User: The target is a glutaredoxin from Pseudonocardiaceae. What site does this 76-residue minibinder face?

Target: MHQVTVMTRQGCPACERAERDVARICAEVGAEWAACDVDTDPEWRAEYGDRVPVILVDGAEHGYWSVEEDRLRRALA

Starting binder: SLEEQQRRARRELQGLLQQEPEAKEKYARRIAAAGEGERKAELGEQYDREWARIAAKADPVKARQRELRRLLRAAQ

Expert: The site spans helices, a strand and loops, with acidic, basic and aromatic side chains. All structures and outcomes here are predictions from a model, with no experiment behind them. Each binder mutant is built on and compared with the reference, the best design so far.

User: Binder D48, on helix 2, lies against target R71 and R74 and forms a salt bridge with R74. What does D48Y do?

Expert: Predicted binding is greatly reduced, and the mutant cannot be placed reliably. A bulky, neutral ring probably suits these arginines poorly.

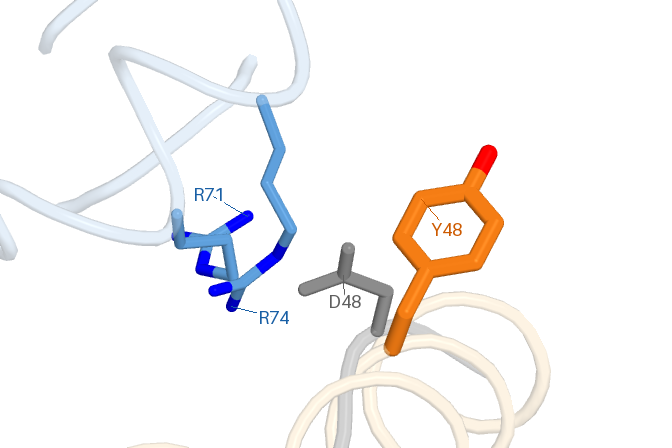
D48Y is overlaid on the reference pose near target R71 and R74, with the old side chain gray, the new one orange and target residues blue. In every panel, a dashed line is a polar contact in that particular model; a bond that most other predictions lack is treated as absent in the text.

User: And D48E, beside the same arginines?

Expert: Predicted affinity decreases. The glutamate forms salt bridges with both, so charge alone does not explain the loss. The shorter aspartate may fit better.

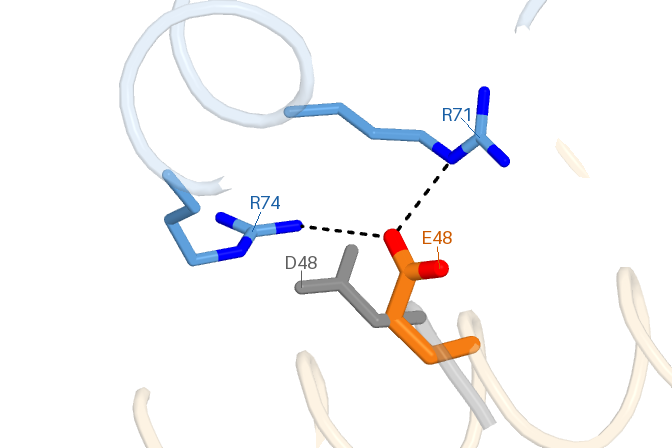
D48E is shown with target R71 and R74.

User: On helix 1, binder L17 rests against target Y64. What about L17R?

Expert: Predicted binding is improved, making this the reference. The arginine pairs with target E61, and binder E20 gains a hydrogen bond to target Y64. These gains may outweigh having the new arginine against the similarly charged target R51.

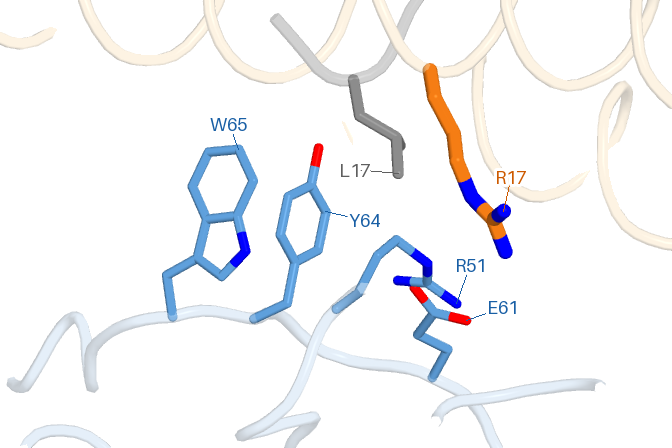
L17R is shown with target R51, E61, Y64 and W65.

User: Binder R69, on helix 2, forms salt bridges with target E43 and E47 and touches A46. How does R69N fare?

Expert: It reduces predicted binding. Asparagine only grazes target A46, and losing both salt bridges is the likely cost.

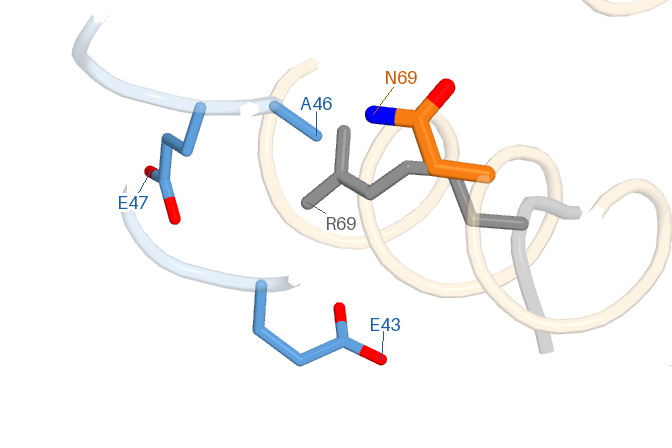
R69N is shown with target E43, A46 and E47.

User: Nearby, binder R66 also pairs with target E47. What happens with R66N?

Expert: Predicted affinity decreases sharply. The asparagine scarcely reaches target E47, and binder R69 loses its bridge to that residue too. Leaving the glutamate without either partner probably explains the drop.

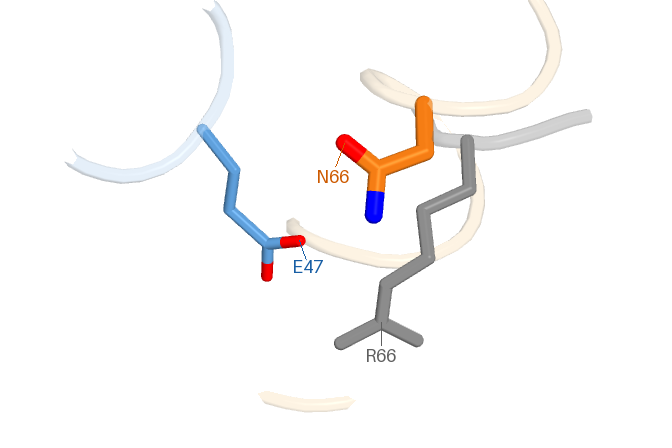
R66N is shown with target E47.

User: On helix 2, binder Y47 hydrogen-bonds to target E68 and lies against E68 and R71, while binder R73 pairs with target E43. What about Y47L+R73K?

Expert: Predicted binding is much reduced, with no dependable bound arrangement. Leucine cannot supply the tyrosine's hydrogen bond, whereas lysine keeps the positive charge. That casts suspicion on Y47L, but neither mutation is isolated.

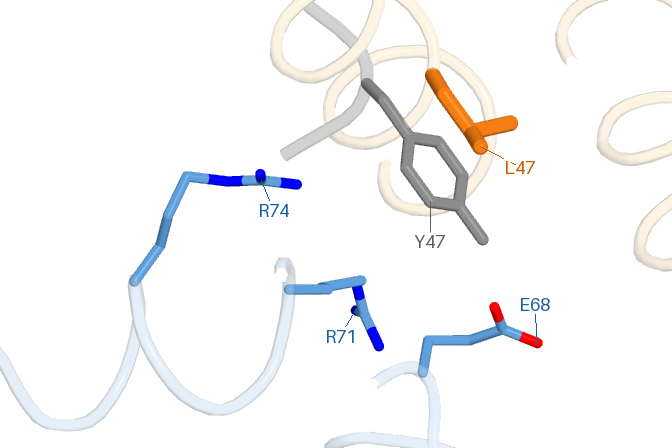
Y47L is shown with target E68, R71 and R74.

User: Binder K62, on helix 2, forms a salt bridge with target E61. What does K62R do?

Expert: It decreases predicted affinity. The arginine keeps the bridge and rests against target E61, but binder R17 loses its own bridge there. The two arginines may compete for one carboxylate.

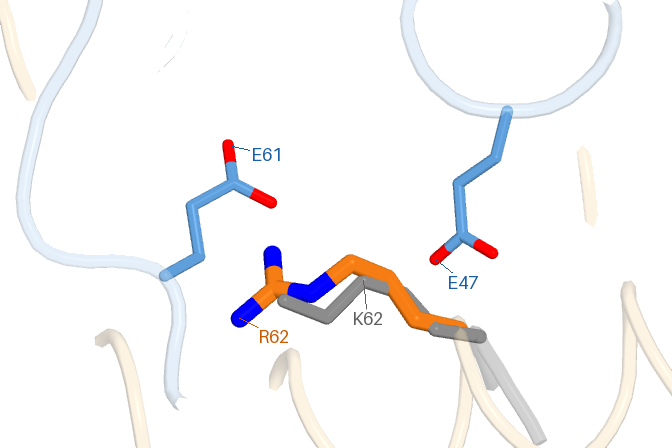
K62R is shown with target E47 and E61.

User: Binder D48 pairs with target R74. One turn along, binder W51 touches target H62, G63 and R71 and hydrogen-bonds to the H62 backbone. How does D48Q+W51K do?

Expert: Predicted affinity falls steeply, and the binder's placement becomes uncertain. Removing an acid and a broad ring while adding positive charge near target arginines could all hurt, though their shares are unknown.

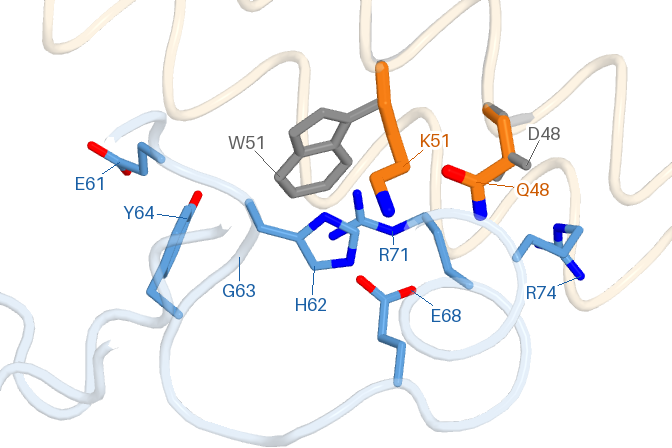
D48Q+W51K is overlaid on the reference pose near target residues including H62, G63, R71 and R74.

User: Binder K40, on helix 2, just brushes target D70. What about K40R?

Expert: Predicted binding is essentially unchanged, so the reference keeps lysine. The arginine finds no lasting contact, which suggests a peripheral position.

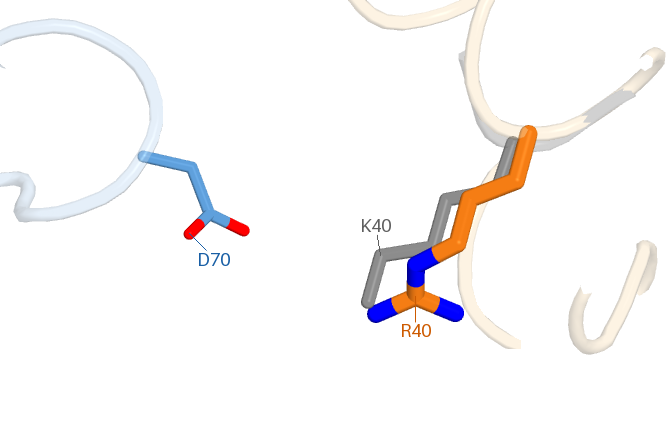
K40R is shown with target D70.

User: Back at binder R69, which bridges target E43 and E47, what does R69Q do?

Expert: It greatly reduces predicted binding. Glutamine still touches target A46, but both bridges disappear, as does the one from binder R73 to target E43. Both amide replacements point to a need for positive charge here.

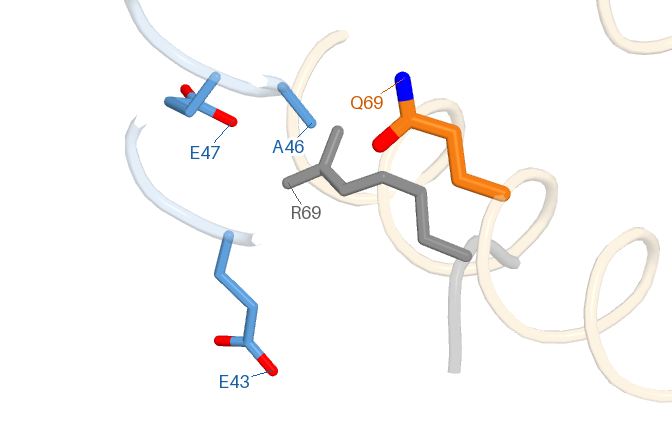
R69Q is shown with target E43, A46 and E47.

User: Binder D48 and R73 pair with target R74 and E43, respectively. What happens with D48Q+R73W?

Expert: There is a large decrease in predicted affinity. The glutamine hydrogen-bonds to target R71, the tryptophan lies against target P42, E43 and A46, and binder R70 picks up a bridge to target E43. These apparently cannot replace the original pairings, though neither mutation can be blamed alone.

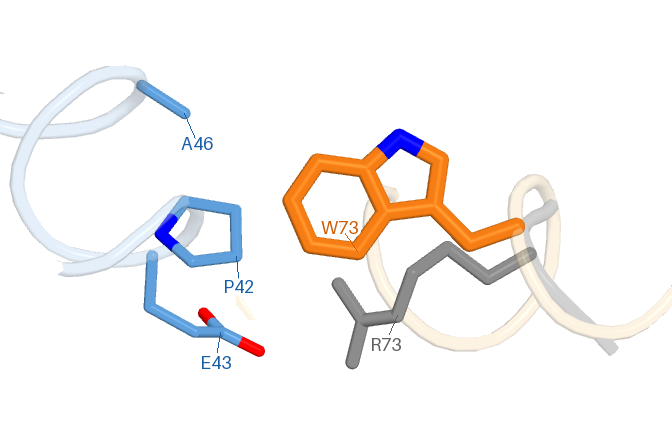
R73W is shown with target P42, E43 and A46.

User: Binder G44, on helix 2, makes only glancing contact with target R74. How about G44L?

Expert: Predicted binding is strongly reduced. Leucine touches target D70 and R74, and binder K40 and D48 gain salt bridges, so the contacts offer no clear explanation. Binder D48 does stop resting against target R74, perhaps because of crowding.

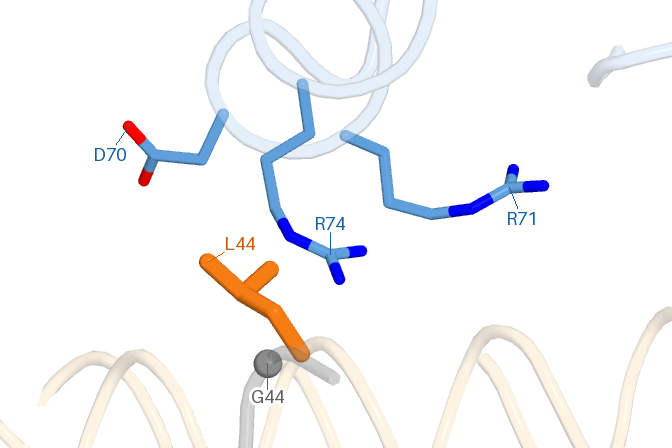
G44L is shown with target D70, R71 and R74.

User: What does R73Y do, given that binder R73 pairs with target E43?

Expert: Predicted affinity stays about level, and the reference stands. Tyrosine makes no consistent target contact, so this bridge seems dispensable. That hints that Y47L and D48Q drive the losses in their pairings with position 73, although the replacements there differ.

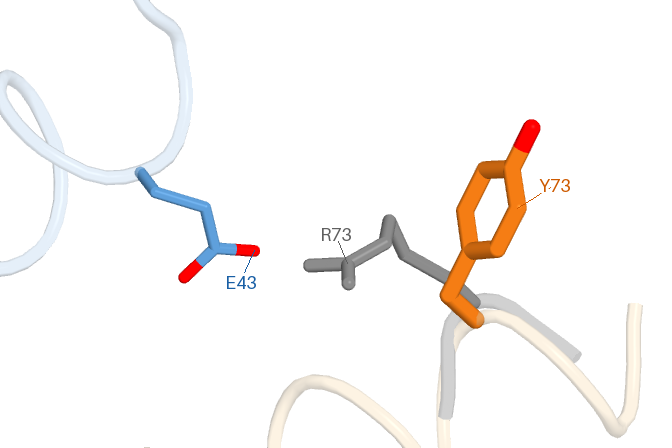
R73Y is shown with target E43.

User: Binder E20, on helix 1, touches and hydrogen-bonds to target Y64. What about E20Q?

Expert: It leaves predicted binding roughly unchanged and is not kept. Glutamine hardly contacts target Y64, but binder W51 gains contact with target E61 and Y64, which may compensate.

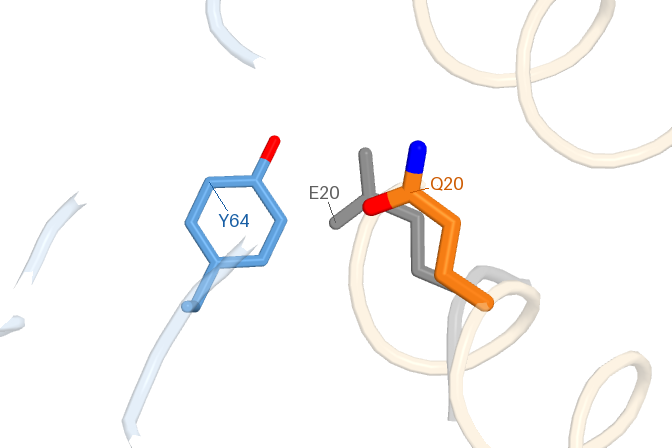
E20Q is shown with target Y64.

User: In the reference, binder P21 on helix 1 has no stable target contact, and binder K62 pairs with target E61. How does P21Q+K62R fare?

Expert: Predicted affinity increases, and both mutations join L17R in the reference. The glutamine hydrogen-bonds to target Y64 and lies against Y64 and W65. Binder R62 pairs with target E61, while binder R17 loses that bridge but gains a backbone hydrogen bond with target Y64. Binder R17 and W51 also settle against that tyrosine. Since K62R alone reduces predicted binding, P21Q likely supplies the gain, through its new contacts or by removing a proline from a helix.

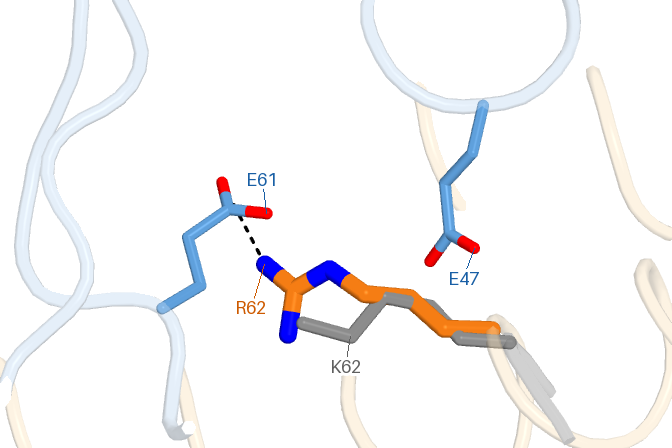
K62R is shown with target E47 and E61.

User: Binder Q5, early in helix 1, has no persistent target contact. What does Q5L do?

Expert: Predicted binding is about the same, so glutamine stays. Leucine does not engage the target either, probably because the position lies outside the interface.

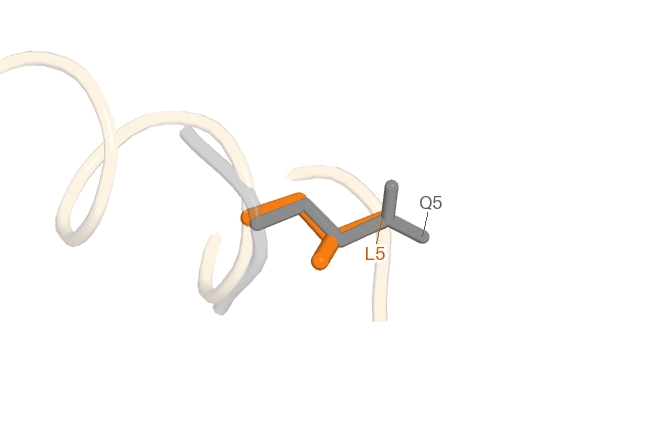
Q5L is shown with no target residue near enough to draw.

User: Which design is best overall?

Expert: L17R+P21Q+K62R, whose predicted binding is greatly improved over the start, with a confidently modelled interface.

Its sequence is: SLEEQQRRARRELQGLRQQEQEAKEKYARRIAAAGEGERKAELGEQYDREWARIAAKADPVRARQRELRRLLRAAQ

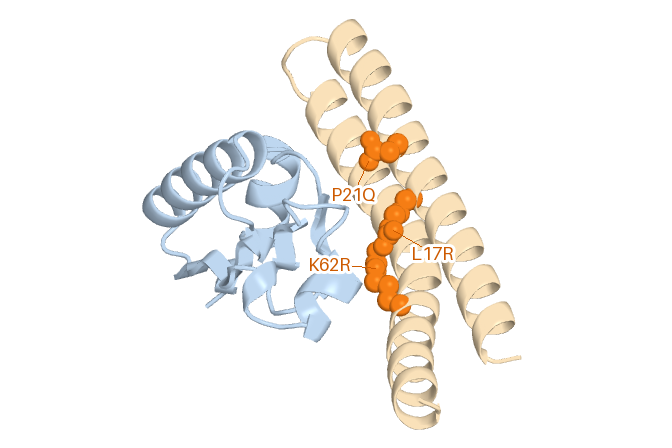
The whole complex shows the target in pale blue, the binder in pale orange and the L17R+P21Q+K62R side chains as orange spheres.

User: What does this target want from a binder?

Expert: The predictions favor matched charges around an aromatic center. On helix 2, that means long, positive binder R66 and R69 facing target E43 and E47, and short, acidic binder D48 facing target R74. Binder Y47 and W51 offer rings and hydrogen bonds near target H62, Y64, E68 and R71, though their importance is inferred from double mutants.

On helix 1, the predictions favor binder R17 and Q21, whose polar side chains gather around target Y64. Binder position 62 supplies a positive partner for target E61, with arginine favored only alongside P21Q. Binder positions 5, 20, 40 and 73 tolerate the single mutations tried. The changes to avoid are neutral amides at binder positions 66 and 69, a longer or bulkier residue at 48, and leucine in place of the small glycine at 44.